Q: Here are the two chains, a nanobody and the protein it is designed to bind, a GAF domain-containing protein from Hymenobacteraceae. Residues are counted straight along each chain, not by an antibody scheme.
Target: MGPKTDNLKMMRNEVSTSDDFSNELRDFKAALETSGVHGALRYLNKRTPHRYTGFYKYDGDTLRNLAIYDKYDPNVQKGEDAPMAATYCSLLQKQQALEIFDATEDVRVKGIVLTPVTSYCGVLVRDTNGFPFGSLCHFDMKRCQPRSTDFPLLQAAAEILYQHLHAV
Starting nanobody: QVQLVESGGGLVQAGGSLRLSCAASGSLDGIFFMGWYRQAPGKERELVAAILRRNGKTYYADSVKGRFTISRDNAKNTVYLQMNSLKPEDTAVYYCAAVEAFGVYAYWGQGTQVTVSS

Co-folded model of the target and the binder:
Amino acid sequence: MGPKTDNLKMMRNEVSTSDDFSNELRDFKAALETSGVHGALRYLNKRTPHRYTGFYKYDGDTLRNLAIYDKYDPNVQKGEDAPMAATYCSLLQKQQALEIFDATEDVRVKGIVLTPVTSYCGVLVRDTNGFPFGSLCHFDMKRCQPRSTDFPLLQAAAEILYQHLHAV
Amino acid sequence: QVQLVESGGGLVQAGGSLRLSCAASGSLDGIFFMGWYRQAPGKERELVAAILRRNGKTYYADSVKGRFTISRDNAKNTVYLQMNSLKPEDTAVYYCAAVEAFGVYAYWGQGTQVTVSS
Repeated sequence: MGPKTDNLKMMRNEVSTSDDFSNELRDFKAALETSGVHGALRYLNKRTPHRYTGFYKYDGDTLRNLAIYDKYDPNVQKGEDAPMAATYCSLLQKQQALEIFDATEDVRVKGIVLTPVTSYCGVLVRDTNGFPFGSLCHFDMKRCQPRSTDFPLLQAAAEILYQHLHAV
Repeated sequence: QVQLVESGGGLVQAGGSLRLSCAASGSLDGIFFMGWYRQAPGKERELVAAILRRNGKTYYADSVKGRFTISRDNAKNTVYLQMNSLKPEDTAVYYCAAVEAFGVYAYWGQGTQVTVSS
């Protein structure tokens, strides 16, 4: 029988490596339940260096903000709508997911995206018919290192947030 | 550090025209676009028209395309919204805004009422 500390560390490591996604998803759902969409965005944002996490709806040529989390001003819960043109969100409709560490050096967006946003990580949110609904994204005006949380959590969160908004 | 002053609202009959003006003072550093939002009673505020600061490209909500035109005069640091073929559905308080990034922060004017009677 190993030491108590070693057993606890082994059990935590084993649970962590085999159940990390399930635990993250459970914690995301708990944040959504207790603190609404803004609290859910806060949970996601804590896992990335980006200043902002945003949830947006596509509405014609308008990018409609449904919710925002600002790491430097957590009291802000809602941003304003913006034109979709010349934004990263306009590129997502074909690519489903997009990660840009430094827009000044990425040929996919250099000279095309005209916002002051330098780093972006986002996934497409789809409706029940599979058509584009909007986006869920992290972004910053500064270069950001890759986050440790991969796209499966962000994709699962996008689906859950969509269902949350349209619950009967 | 941006201050915005709107003018030009009022009462007009359906089919009529109005021109809104928004004079900006202060620094526009960090601003992605300037534009007009409107809010009718009991409704969410919506973006109506925008003009990108860096290249002057314009944007319009579907509900106003072909009827509204946004423009700017850089010498006067002023943005205009020409509203033609007005409908009762256009009745709202119109706000000029200077907006950062994906709408994460905005400087606002005080609002100007536009009322379109049938």
How does the starting design sit?

A: Its third CDR loop does much of the work. Phe102 lies among the target's Tyr56, Thr87, Tyr88, Thr115, Val117, Tyr120 and Phe139, and Val104 rests near Tyr52, Ile68 and Phe139. In the first CDR, Phe32 and Phe33 cover the target's loops around Pro83 and Leu114. The framework adds charge pairs: the binder's Glu44 with the target's Arg64, Arg45 with Glu80, and Lys65 with Asp61. All of this is modelled: the structures and the verdicts on each mutant come from computation, not from measured binding.

Q: Start with a double mutant, in the second CDR and late in the third. True or false: leucine 52 to lysine with alanine 106 to arginine would boost the binder's affinity for the target.

A: False; predicted affinity goes down, by a large margin. Leu52 lightly touches the target's Pro83, Ala86 and Leu114, and Ala106 grazes Glu80. The mutant has no reliable modelled pose, so its new contacts can't be read. Lysine probably suits that nonpolar patch poorly, but the two changes can't be separated. The starting design remains the current lead.

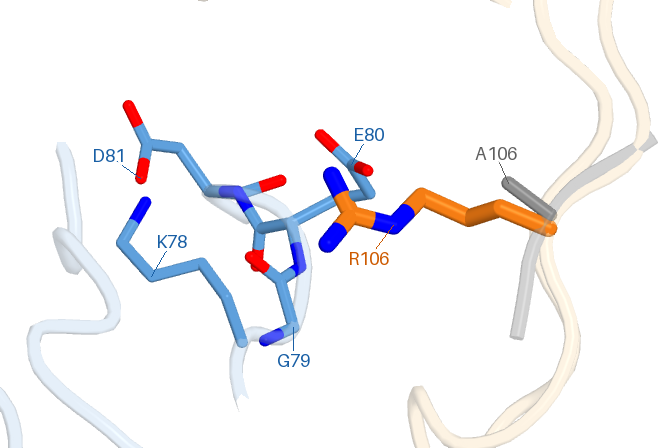
Alanine 106 to arginine, laid onto the earlier design's pose, with the old side chain gray, the new one orange and the target's Lys78, Gly79, Glu80 and Asp81 blue. In every panel, a dashed line is a polar contact in that particular model; the text counts only contacts that most of the models share.

Q: Should phenylalanine 32 to isoleucine, in the first CDR, go into the affinity-maturation round?

A: Optional; predicted binding is about the same. Phe32 lies against the target's Thr87, Leu114, Thr115 and Pro116, while Ile32 keeps only Leu114. Isoleucine is still nonpolar, which may be why the smaller contact is tolerated. The current lead keeps Phe32.

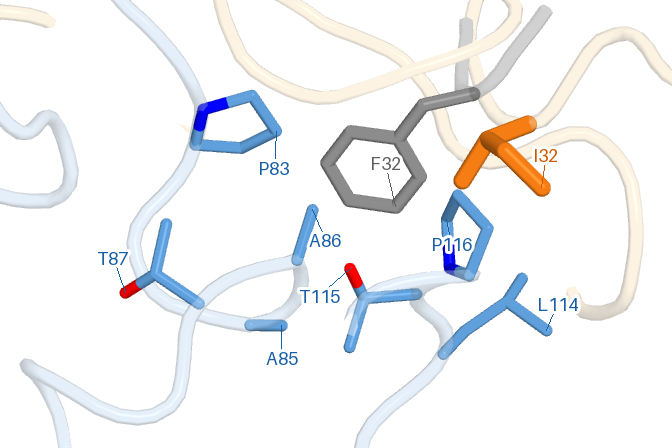
Phenylalanine 32 to isoleucine, beside the target's Pro83, Ala85, Ala86, Thr87, Leu114, Thr115 and Pro116.

Q: Is alanine 50 to threonine, in the second CDR, expected to increase the affinity of the binder for the target?

A: No; a large decrease is expected. Yet Thr50 stays against the target's Pro83, just as Ala50 does, and the model even shows Tyr105 gaining a hydrogen bond to the target's Asp70. The contacts don't explain the drop. Threonine's extra bulk may be poorly accommodated here. The change is dropped.

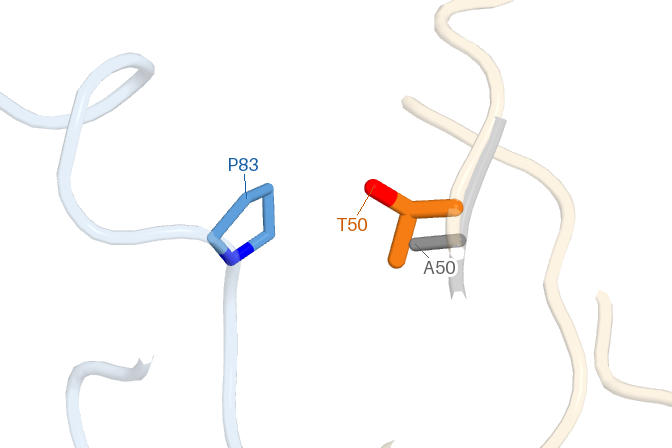
Alanine 50 to threonine, beside the target's Pro83.

Q: Same position, different side chain. True or false: with alanine 50 to valine, the binder no longer binds the target as well as the current lead.

A: True, it is predicted to bind less well, though the drop is smaller than with threonine. Val50 also keeps the contact with the target's Pro83. Valine is about threonine's size but lacks its hydroxyl, so added bulk may account for a cost common to both, with polarity perhaps adding to it in threonine. Ala50 stays.

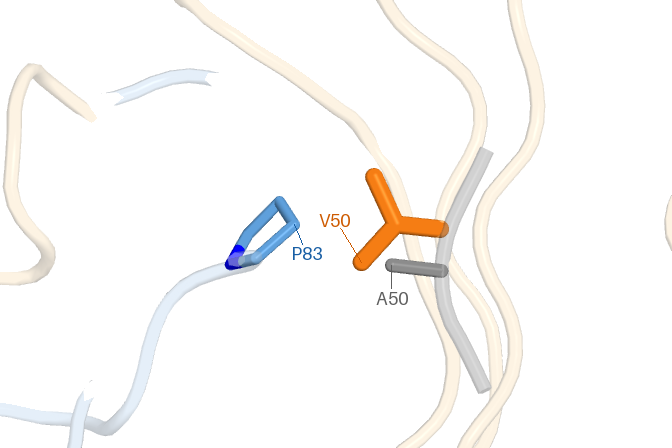
Alanine 50 to valine, beside the target's Pro83.

Q: Does changing leucine 52 to tyrosine and tyrosine 59 to threonine, both in the second CDR, improve complementarity at the interface with the target?

A: No, predicted binding worsens sharply. Tyr59 starts out against the target's Asp61 and Pro83, with a hydrogen bond to Thr62; Leu52 makes only light contact. The mutant's pose is too uncertain to show what replaces them. Threonine is much smaller than tyrosine and may give up contact, but the pair leaves the blame unassigned. Neither change is kept.

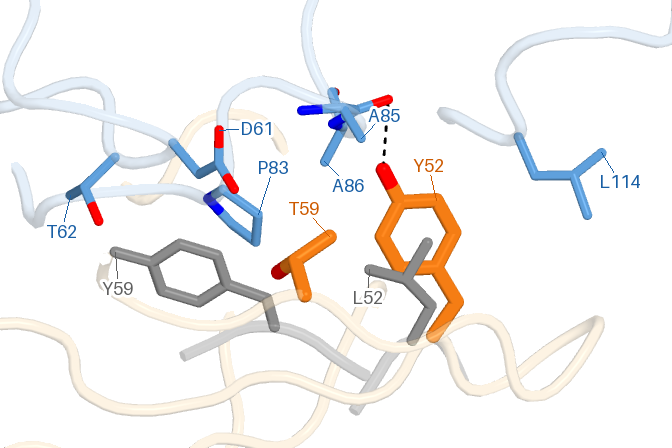
Leucine 52 to tyrosine and tyrosine 59 to threonine, beside the target's Asp61, Thr62, Pro83, Ala85, Ala86 and Leu114.

Q: True or false: glycine 103 to glutamine, in the third CDR, would boost the binder's affinity for the target.

A: False; predicted affinity goes down by a large margin. Gln103 keeps the backbone-to-backbone hydrogen bond with the target's Glu80 and adds contact with Ala82. Its neighbours suffer, though: Arg45 loses its salt bridge to Glu80, and Phe102 loses its backbone hydrogen bond to Tyr56 and its contact with Thr87. A side chain where glycine has none may be disturbing them. Gly103 stays.

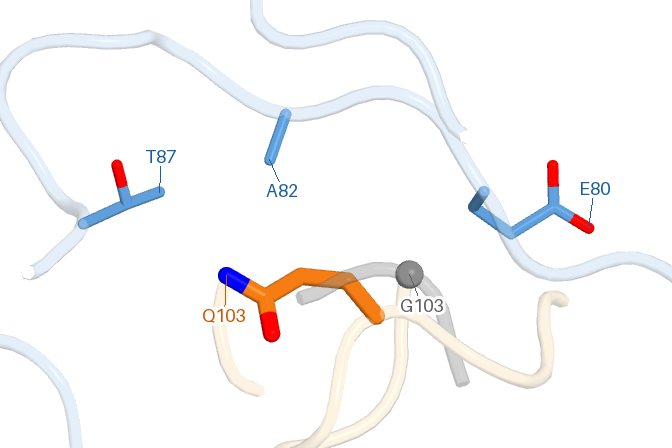
Glycine 103 to glutamine, beside the target's Glu80, Ala82 and Thr87.

Q: Should tyrosine 105 to histidine, also in the third CDR, go into the affinity-maturation round?

A: Yes; it is predicted to boost binding. Neither side chain has a steady contact with the target, and the other shifts are small, such as Leu47 losing its contact with the target's Pro83. The contacts don't explain the gain. The change is carried forward, and the current lead now has His105.

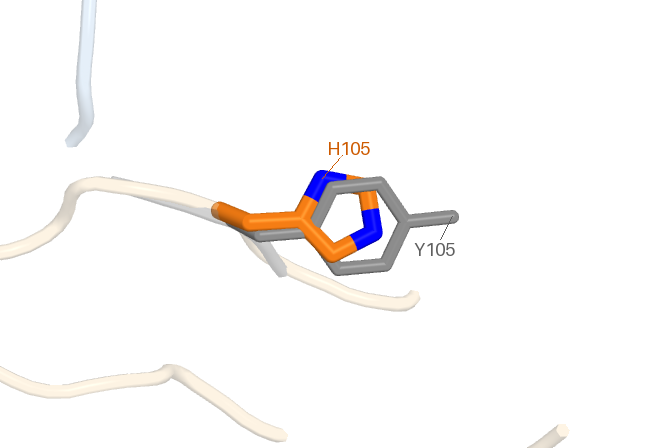
Tyrosine 105 to histidine, with no target residue close enough to be drawn.

Q: On that lead, is tyrosine 59 to isoleucine together with alanine 101 to tryptophan expected to increase the affinity of the binder for the target?

A: No; a large decrease is expected. In the current lead, Tyr59 lies against the target's Pro83 and Ala85, and Ala101 against Met141. The mutant gives no dependable pose. Tryptophan is far bulkier than alanine and may not fit, but isoleucine could equally be at fault. The lead is unchanged.

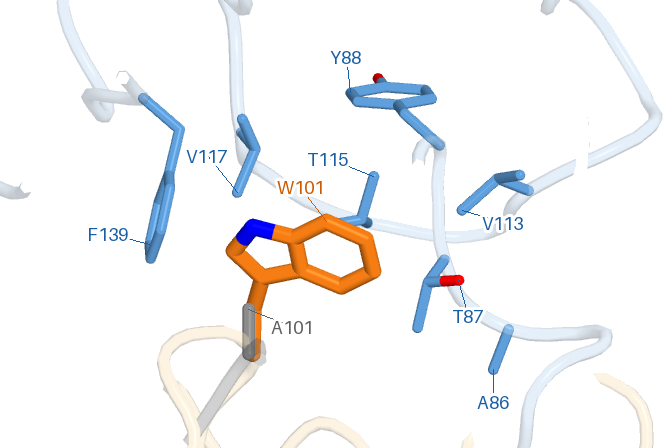
Alanine 101 to tryptophan, beside the target's Ala86, Thr87, Tyr88, Val113, Thr115, Val117 and Phe139.

Q: True or false: with phenylalanine 102 to lysine and valine 104 to methionine, the binder no longer binds the target as well as the current lead.

A: True, it is predicted to bind much less well. Phe102 sits among the target's Leu63, Thr87, Tyr88, Val117, Tyr120 and Phe139, and its backbone hydrogen-bonds to Tyr56. Val104 touches Tyr52 and Phe139. The new pose is unreliable. A charged lysine is probably unwelcome in so nonpolar a setting, though methionine's share is unknown. Both changes are dropped.

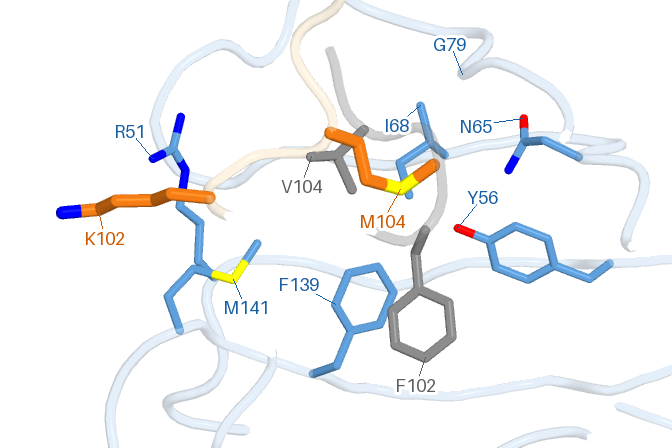
Phenylalanine 102 to lysine and valine 104 to methionine, laid onto the earlier design's pose, beside the target's Arg51, Tyr56, Asn65, Ile68, Gly79, Phe139 and Met141.

Q: Does tyrosine 59 to arginine with phenylalanine 102 to aspartate improve complementarity at the interface with the target?

A: No, predicted binding worsens by a large margin. The same nonpolar surroundings now face a negative charge at 102, while Tyr59's contact with the target's Pro83 and Ala85 is put at risk. No trustworthy pose emerges, and this mutant alone can't say which change matters more. The lead stands.

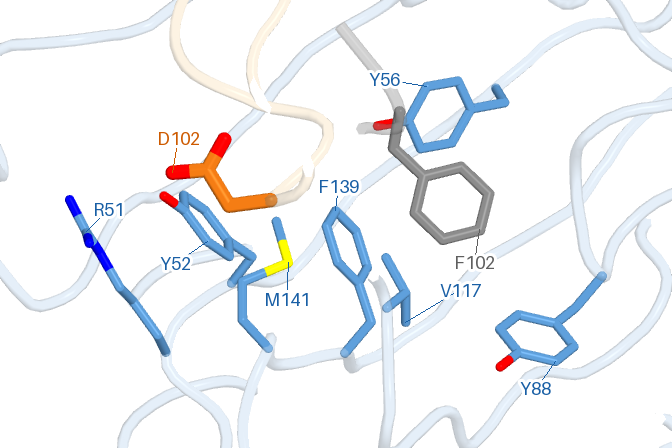
Phenylalanine 102 to aspartate, laid onto the earlier design's pose, beside the target's Arg51, Tyr52, Tyr56, Tyr88, Val117, Phe139 and Met141.

Q: Then take one half alone. True or false: tyrosine 59 to arginine would boost the binder's affinity for the target.

A: False; predicted affinity goes down, again by a large margin. So arginine at 59 is enough for a big loss by itself, which leaves aspartate 102's own effect untested. The pose is again unclear. Arginine gives up an aromatic ring beside the target's Pro83 and Ala85, and its charge evidently doesn't make up for that. Tyr59 stays.

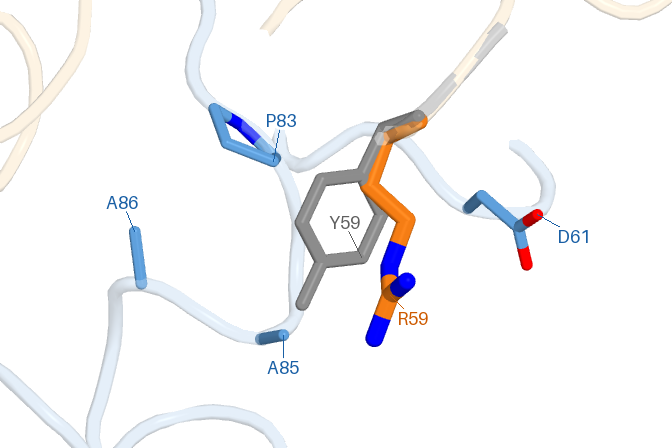
Tyrosine 59 to arginine, beside the target's Asp61, Pro83, Ala85 and Ala86.

Q: Should valine 104 to tyrosine go into the affinity-maturation round?

A: No; it is predicted to undermine binding badly. Val104 is a compact nonpolar contact for the target's Tyr52 and Phe139. No reliable pose shows where Tyr104 would go, but its much larger ring may not fit in valine's place. Val104 stays.

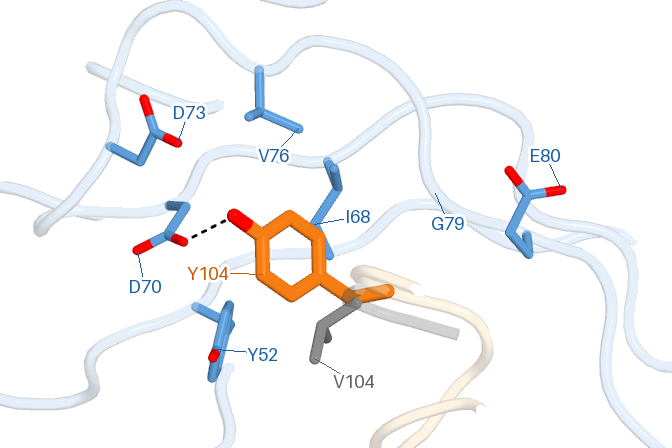
Valine 104 to tyrosine, beside the target's Tyr52, Ile68, Asp70, Asp73, Val76, Gly79 and Glu80.

Q: Is alanine 101 to proline expected to increase the affinity of the binder for the target?

A: Yes, a large increase is expected. Ala101 touches the target's Met141; Pro101 keeps that contact and adds Pro116. Proline's larger nonpolar surface plausibly helps. Elsewhere, the backbone of Leu47 gains a hydrogen bond to the target's Asp81. The current lead now carries Pro101 as well as His105.

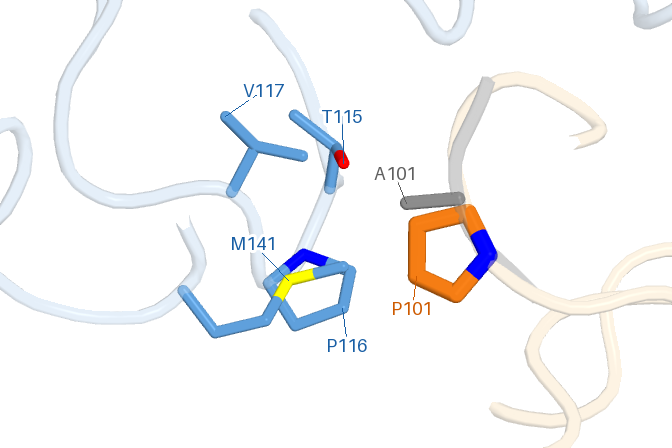
Alanine 101 to proline, beside the target's Thr115, Pro116, Val117 and Met141.

Q: True or false: with glutamate 100 to valine and phenylalanine 102 to valine, the binder no longer binds the target as well as the current lead.

A: True, it is predicted to bind much less well. Phe102's broad contact shrinks to light touches on the target's Tyr56, Ala82, Thr87 and Thr115, and its backbone hydrogen bond to Tyr56 goes. Glu100 had only a faint contact with Tyr52, which also goes. Valine is nonpolar but probably too short to fill phenylalanine's place, though the changes were made together. Neither is kept.

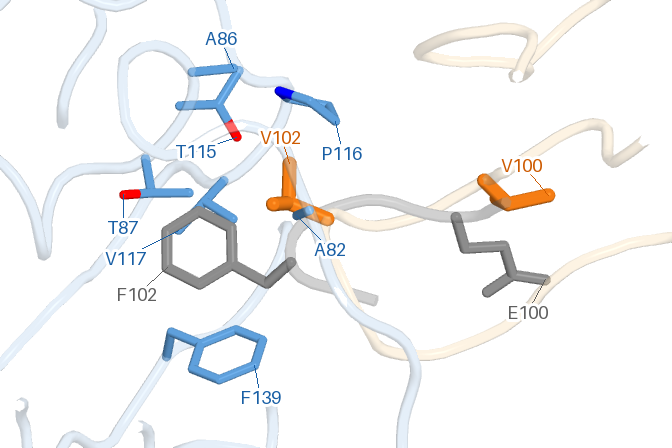
Glutamate 100 to valine and phenylalanine 102 to valine, beside the target's Ala82, Ala86, Thr87, Thr115, Pro116, Val117 and Phe139.

Q: Does arginine 54 to alanine, in the second CDR, with phenylalanine 102 to methionine improve complementarity at the interface with the target?

A: Yes, predicted binding improves. Met102 keeps the backbone hydrogen bond to the target's Tyr56 and lies against Tyr56, Thr87 and Phe139, fewer residues than Phe102 reaches. Arg54 has no steady contact, while Ala54 lightly touches Leu114. The contacts don't account for the gain, and neither change can claim it alone. Both are carried forward.

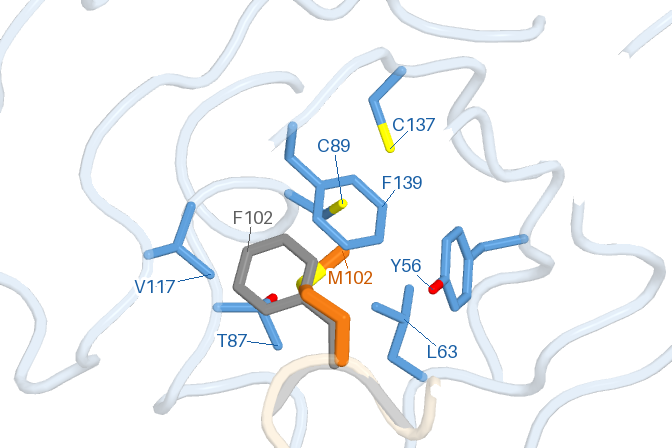
Phenylalanine 102 to methionine, beside the target's Tyr56, Leu63, Thr87, Cys89, Val117, Cys137 and Phe139.

Q: Which design finishes as the overall best?

A: This last one, with Ala54, Pro101, Met102 and His105. It is predicted to bind far better than the starting design.
Final nanobody: QVQLVESGGGLVQAGGSLRLSCAASGSLDGIFFMGWYRQAPGKERELVAAILRANGKTYYADSVKGRFTISRDNAKNTVYLQMNSLKPEDTAVYYCAAVEPMGVHAYWGQGTQVTVSS

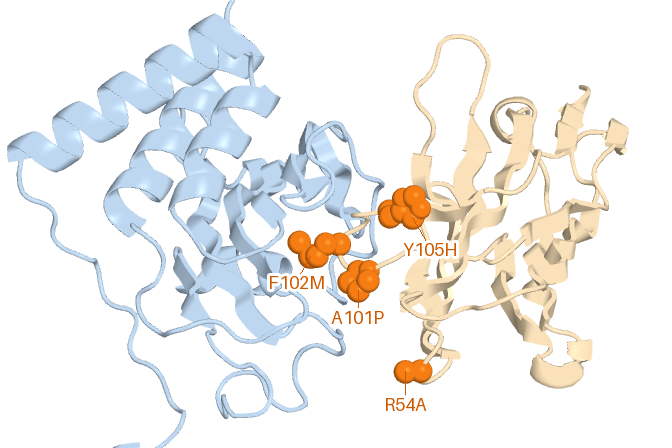
The whole final complex, with the target pale blue, the binder pale orange, and the side chains that differ from the start shown as orange spheres.

Q: So what does this target want from a binder?

A: The predictions favor a nonpolar third CDR. Position 101 does well with proline, against the target's Pro116 and Met141. Position 102 wants a long or large nonpolar side chain, phenylalanine or methionine; lysine, aspartate and valine all appear in mutants that fall, though always alongside another change. Position 104 favors compact valine over tyrosine, and 103 favors glycine over glutamine.

In the second CDR, keep alanine at 50, where both larger side chains lose, and tyrosine at 59, where arginine alone is costly. Leucine 52 looks worth keeping, but it was only changed in pairs. Position 32 tolerates isoleucine, and histidine helps at 105 for reasons the contacts don't show.

The framework charge pairs to the target's Arg64, Glu80 and Asp61 persist in the final model, so they seem sensible to keep, although none was tested directly. Above all, avoid putting charge into the nonpolar pocket around 102, or bulk where alanine 50, glycine 103 or valine 104 sits.